# Reading a nanobody interface, swap by swap

The target is a DUF4911 domain-containing protein from a Thermoproteota archaeon, possibly one domain of it.

Target sequence: MSKRSSFVFPWMREKLYREIRDLGLYVRMHGYEYLIADDRRIVALLFLEPWIDKAELRVLVPEGELVEKVLSKIRLLDQHLNVEVIYLPPIEAT

Starting nanobody: QVQLQESGGGLVQAGGSLRLSCAASGSISSRDLMGWYRQAPGKQREFVAISLGAFTYPAGSVKGRFTISRDNAKNTVYLQMNSLEPEDTAVYYCNVNERRDSYWGQGTQVTVSA

The two are predicted to dock like this:
Amino acid sequence: MSKRSSFVFPWMREKLYREIRDLGLYVRMHGYEYLIADDRRIVALLFLEPWIDKAELRVLVPEGELVEKVLSKIRLLDQHLNVEVIYLPPIEAT
Amino acid sequence: QVQLQESGGGLVQAGGSLRLSCAASGSISSRDLMGWYRQAPGKQREFVAISLGAFTYPAGSVKGRFTISRDNAKNTVYLQMNSLEPEDTAVYYCNVNERRDSYWGQGTQVTVSA
């Protein structure tokens, strides 16, 4: 019943890491999880659930075009992945 | 749905250590954003440290002194506070962001004496 995302494969997850990094962002990858940051702030977290064809993009810095750019990279590698965008309260530096 | 209970606050001498705990009464996911914030009198609430899935990030002002960790089996997040300074005096709040819902504890007072 559930179909599986291309991101069940490690090489596809690595390719996604590179695609997001090529947007000029700092990215850390651990398994199915990506931390996405710019020079000063954590911008978003991506959680892949490829076995059920889902992902969550949890956004901490909503301004600009970054969310759309990241979604475009995800869809480049898996056009049909069901990505839920969840906006979180911002984390402000002290 | 989720209730948070902080503990471990108190009065401590400068240079000392405290460990804060935050127990969740409901089920929390390893991917939920969990963290510690603090508010000193007359100041706005500020970020202290967060745990984000497999990642942790202390605020710059506490980096190297404070460490956040979590025990998902116990639904508990911790804040180990070392080398405490009087400027760390505040009410410390536990926070969990679950998808679209944000939960806060009632806070625990930390007072650092010179």

Numbering runs sequentially along each chain rather than following an antibody scheme. All structures and binding changes here come from computation, not from experiment.

The nanobody sits mainly on the target's strands, using all three binding loops. CDR1 and CDR3 bring charged side chains to target Glu49, Glu56, Arg58 and Glu84. CDR2 lies along the strands around target His30 and Leu35, and the framework reaches target Ile91. Each trial is compared with the running best, initially this design.

## Trial 1: Leu33→Asp

Binder Leu33, in CDR1, rests against target Leu88. What does an acid do here?

Prediction: Binding is reduced, and the model finds no convincing pose. Burying a charge beside leucine is probably costly.

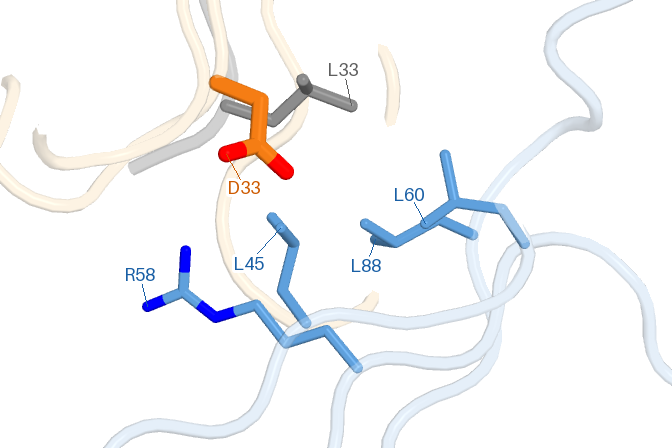
Leu33→Asp near target Leu45, Leu60 and Leu88, with the old side chain gray, the new one orange and target residues blue. The close-ups each come from a single predicted structure, whose polar contacts are dashed; only those that persist from model to model count as bonds in the text.

## Trial 2: Ala54→Gly and Tyr57→Ile

In CDR2, Ala54 touches target His30 and makes a backbone hydrogen bond to Glu33, while Tyr57 meets target Ile42. What if both shrink?

Prediction: Binding is essentially unchanged, and the start remains the running best. Gly54 only grazes His30 and loses the bond, while Ile57 meets target Arg28 and Leu35. Losses and gains may cancel.

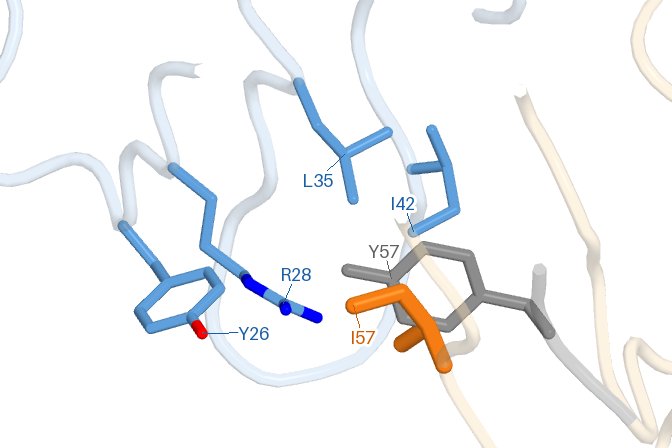
Tyr57→Ile near target Arg28, Leu35 and Ile42.

## Trial 3: Asn97→Gly and Arg99→Tyr

In CDR3, Asn97 touches target Pro89, and Arg99 forms salt bridges with target Glu56 and Glu84 while lying against Ile86. How do glycine and tyrosine fare?

Prediction: The variant ranks lower, with no reliable pose. Lost charge pairing or a floppier loop could be responsible.

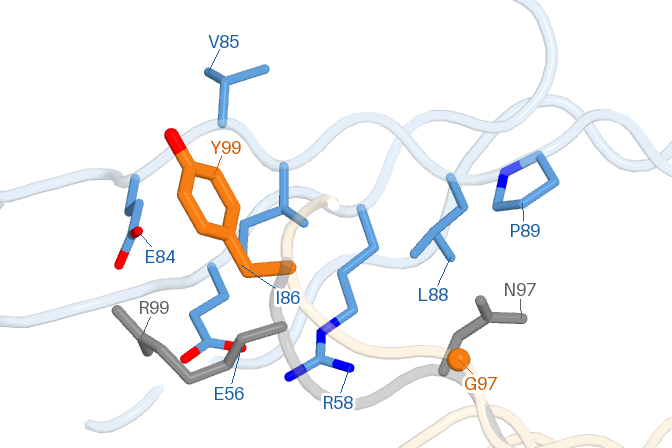
Asn97→Gly and Arg99→Tyr laid onto the earlier pose, near target Glu56, Glu84 and Pro89.

## Trial 4: Asp32→Phe and Leu52→Phe

CDR1's Asp32 pairs with target Arg58, and CDR2's Leu52 touches target Ile42 and Leu45. What do two aromatic rings change?

Prediction: Affinity stays about level, and neither swap is kept. Phe32 finds no lasting contact, while Phe52 meets target Leu35 and Leu45. The salt bridge seems dispensable in this combination.

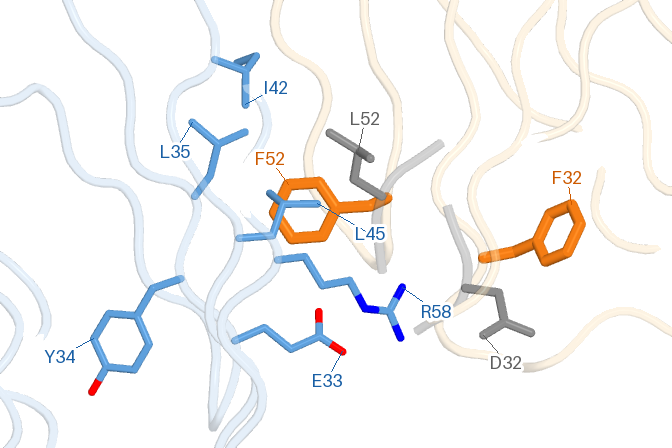
Asp32→Phe and Leu52→Phe near target Leu35, Leu45 and Arg58.

## Trial 5: Arg31→Asn and Arg99→Asn

CDR1's Arg31 lies against target Phe47 and Arg58 and pairs with Glu49 and Glu56. Arg99 pairs with target Glu56 and Glu84. What if both become neutral?

Prediction: The design is less likely to bind, and its placement is uncertain. The target's acids probably need positive partners, though the two swaps cannot be separated.

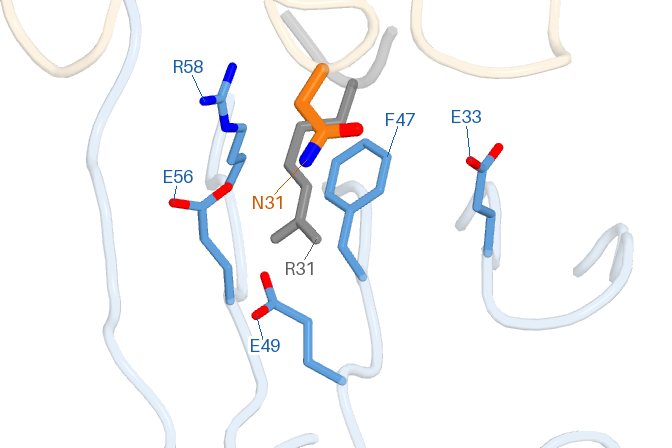
Arg31→Asn near target Phe47, Glu49 and Glu56.

## Trial 6: Gly53→Lys

CDR2's Gly53 brushes target Glu33 and Phe47. What does lysine bring?

Prediction: Binding is much the same, so the swap is dropped. Lys53 makes no steady contact. Binder Leu33 gains target Leu45, while binder Ala54 loses its backbone bond.

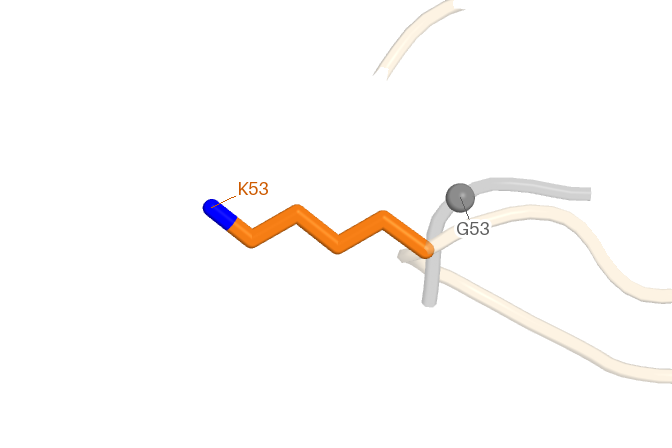
Gly53→Lys, with the old binder laid onto the new pose and no target residue close enough to draw.

## Trial 7: Ala54→Val and Arg100→Lys

Binder Ala54 sits against target His30, and CDR3's Arg100 grazes target Ile86. How do valine and lysine compare?

Prediction: Affinity is higher, and this becomes the running best. Val54 keeps the backbone bond and nestles against both target His30 and Glu33, while Lys100 just brushes target Tyr87. Fuller packing by valine is plausible, but neither swap is tested alone.

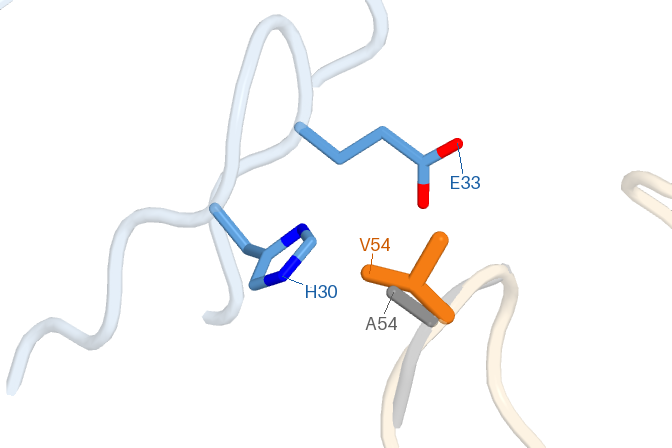
Ala54→Val beside target His30 and Glu33.

## Trial 8: Leu52→Phe and Asn97→Leu

Binder Leu52 now touches target Leu45, and Asn97 touches target Pro89. What follows from larger nonpolar side chains?

Prediction: The pair weakens binding. Phe52 adds target Leu35 and Leu97 adds Leu88 and Ile91, but binder Leu33 trades target Leu88 for Leu45. The newcomers may displace useful packing.

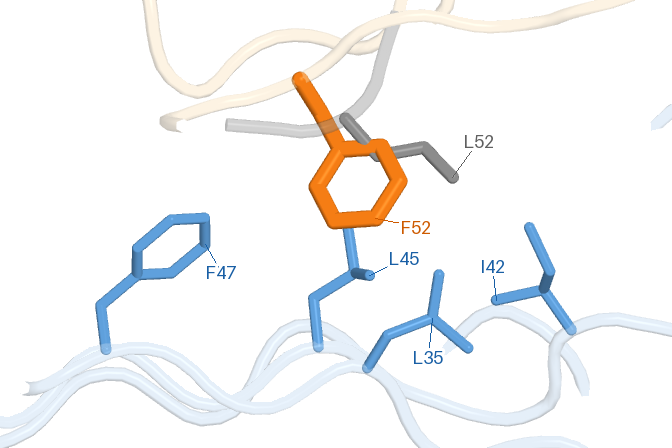
Leu52→Phe near target Leu35, Leu45 and Phe47.

## Trial 9: Leu52→Arg

Binder Leu52 leans on target Leu45. How does arginine fare there?

Prediction: Binding is greatly reduced, with no credible pose. This nonpolar patch probably cannot accommodate a long, charged side chain.

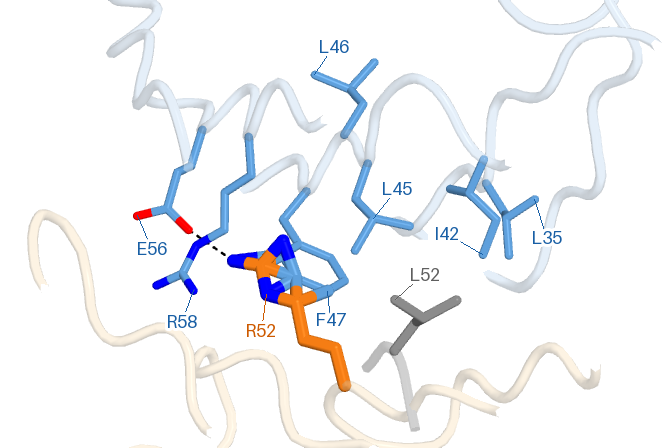
Leu52→Arg near target Leu35, Ile42, Leu45 and Phe47.

## Trial 10: Arg99→Lys and Asp101→Glu

In CDR3, Arg99 now pairs with target Glu84 and touches Ile86, while Asp101 has no steady partner. What if side chains change but charges stay?

Prediction: The ranking hardly moves, and the running best stands. Lys99 pairs with target Glu56 and Glu84 and keeps Ile86, while Glu101 stays unengaged. Either basic residue seems to serve at 99.

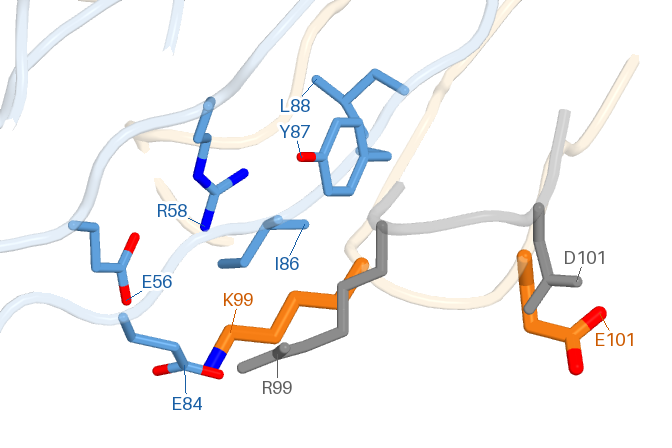
Arg99→Lys and Asp101→Glu near target Glu56, Glu84 and Ile86.

## Trial 11: Ser29→Glu and Ile50→Trp

CDR1's Ser29 skims target Arg58, and CDR2's Ile50 now rests on target Ile91. What happens when both grow?

Prediction: The variant ranks far lower and has no dependable pose. Tryptophan may crowd the interface, or glutamate may repel the target's acids.

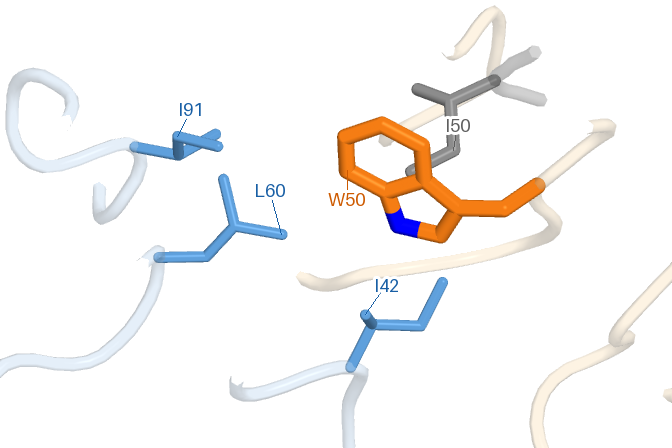
Ile50→Trp near target Ile42, Leu60 and Ile91.

## Trial 12: Leu33→Ile

Binder Leu33 now touches target Leu60 and Leu88. Does moving its branch point matter?

Prediction: Binding is improved, giving a new running best. Ile33 keeps both contacts and adds target Leu45 and Ile91, and binder Thr56 gains a backbone hydrogen bond to target Arg28. Isoleucine's shape probably fits this hydrophobic cluster more closely.

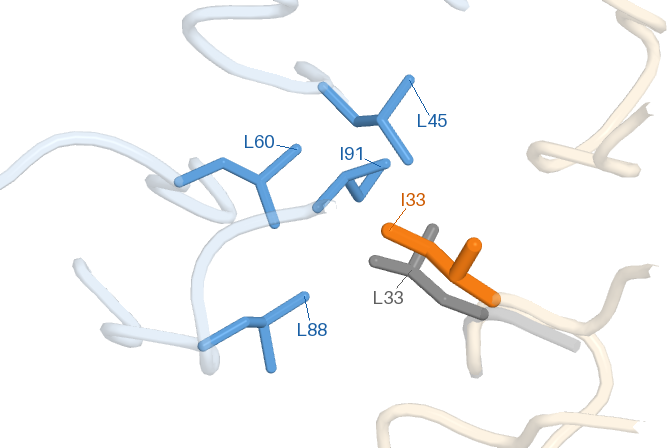
Leu33→Ile among target Leu45, Leu60, Leu88 and Ile91.

## Trial 13: Leu52→Phe and Asn97→Leu

Binder Leu52 still touches target Leu45, and Asn97 now hydrogen-bonds to the backbone of target Pro89. How does this pair behave alongside Ile33?

Prediction: Affinity is much lower. Phe52 adds target Leu35, and Leu97 touches Pro89 and Ile91, but leucine's side chain cannot supply the hydrogen bond. Binder Thr56 also loses its bond. These polar losses may outweigh the added packing.

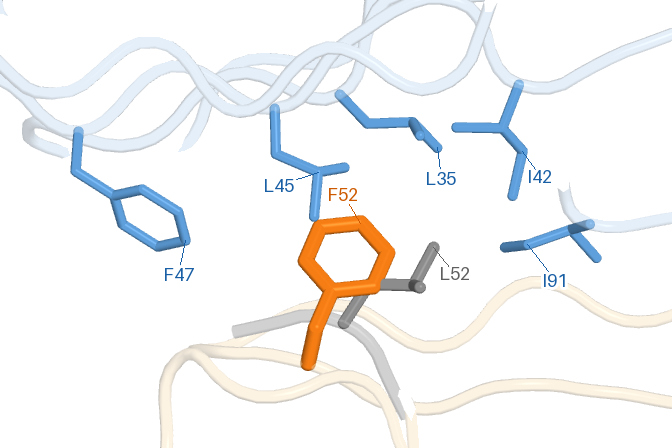
Leu52→Phe near target Leu35, Leu45 and Ile91.

## Trial 14: Leu52→Phe

What does replacing binder Leu52, against target Leu45, with phenylalanine do alone?

Prediction: It weakens binding. Phe52 again reaches target Leu35, while binder Arg31 loses its packing against target Arg58. The ring's cost may depend on its surroundings, given trial 4's level result. The steeper drop in trial 13 suggests that Asn97→Leu carries its own penalty.

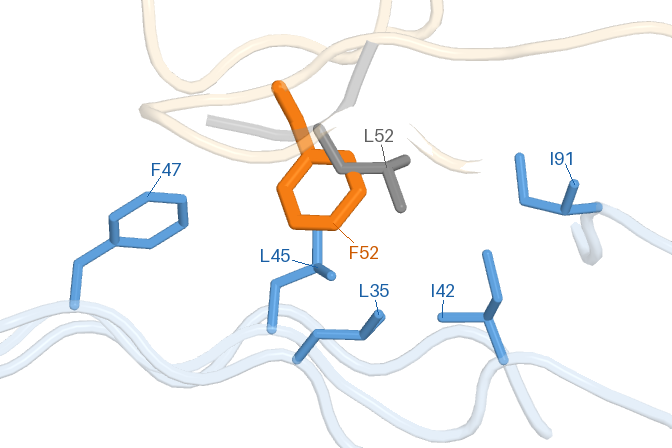
Leu52→Phe alone, near target Leu35, Leu45 and Phe47.

## Trial 15: Arg31→Tyr

Binder Arg31 pairs with target Glu49 and Glu56, lies against Phe47 and makes a backbone hydrogen bond to Arg58. How does tyrosine compare?

Prediction: The design is far less likely to bind. Tyr31 keeps the packing and backbone bond and hydrogen-bonds to Glu49, but the salt bridges are gone. Charge appears to be what matters.

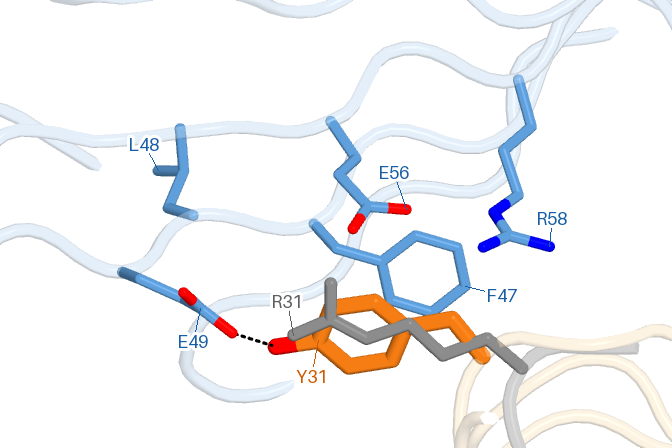
Arg31→Tyr near target Phe47, Glu49, Glu56 and Arg58.

## Trial 16: Leu52→Phe and Phe55→Leu

In CDR2, Leu52 touches target Leu45, while Phe55 spreads across target Arg28, Met29, His30, Glu33, Tyr34 and Leu35. What if they exchange side chains?

Prediction: Binding is sharply reduced. Phe52 adds target Phe47, Leu55 loses target Met29, and CDR1 loses contacts with target Arg58 and Leu60, despite gains elsewhere. The drop exceeds that of Leu52→Phe alone, suggesting that the ring at 55 matters.

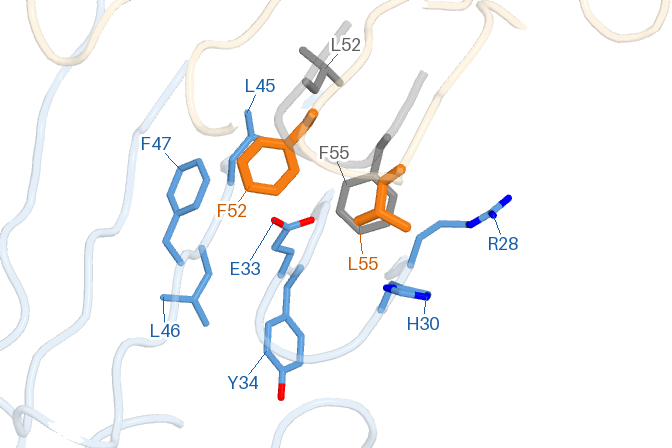
Leu52→Phe and Phe55→Leu near target Arg28, His30, Leu45 and Phe47.

## Trial 17: Asp32→Glu and Phe55→Met

Binder Asp32 pairs with target Arg58, and Phe55 covers the strands around target His30. What do more flexible side chains do?

Prediction: The variant ranks much lower. The pose shifts, Glu32 scarcely reaches Arg58, Met55 loses target Tyr34 and Leu35, and binder Val54 lets go of target Glu33. The flat ring may anchor CDR2, though either swap could contribute.

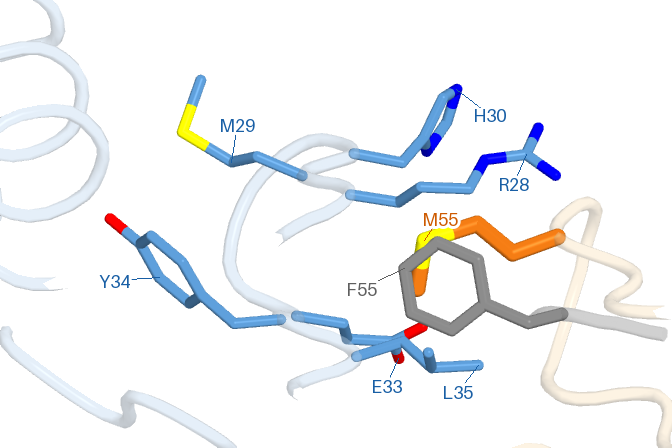
Phe55→Met near target Arg28, His30, Tyr34 and Leu35.

## The final design

The overall best comes from trial 12 and carries Leu33→Ile, Ala54→Val and Arg100→Lys. Its predicted affinity is far higher than the start's, and the modelled interface is moderately confident.

Final sequence: QVQLQESGGGLVQAGGSLRLSCAASGSISSRDIMGWYRQAPGKQREFVAISLGVFTYPAGSVKGRFTISRDNAKNTVYLQMNSLEPEDTAVYYCNVNERKDSYWGQGTQVTVSA

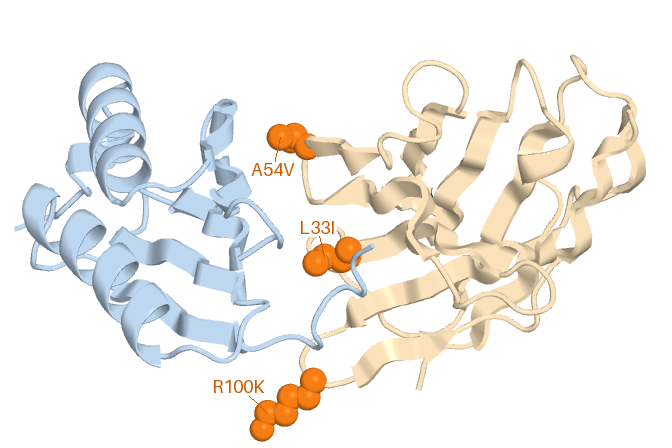
The final complex, with the target pale blue, the binder pale orange and side chains that differ from the start as orange spheres.

## What this target wants

The predictions favor a positive charge at binder position 31, facing target Glu49 and Glu56, and isoleucine at 33, among target Leu45, Leu60, Leu88 and Ile91. In CDR2 they favor leucine at 52 and, on evidence from paired swaps, valine at 54 and phenylalanine at 55 against the strands around target His30. In CDR3, asparagine at 97 appears useful for bonding to target Pro89's backbone, and either arginine or lysine suits 99.

They argue against charge at binder positions 33 and 52, neutral replacements for Arg31 and, less certainly, extra bulk at 50 or 52. Added contacts alone do not ensure stronger predicted binding.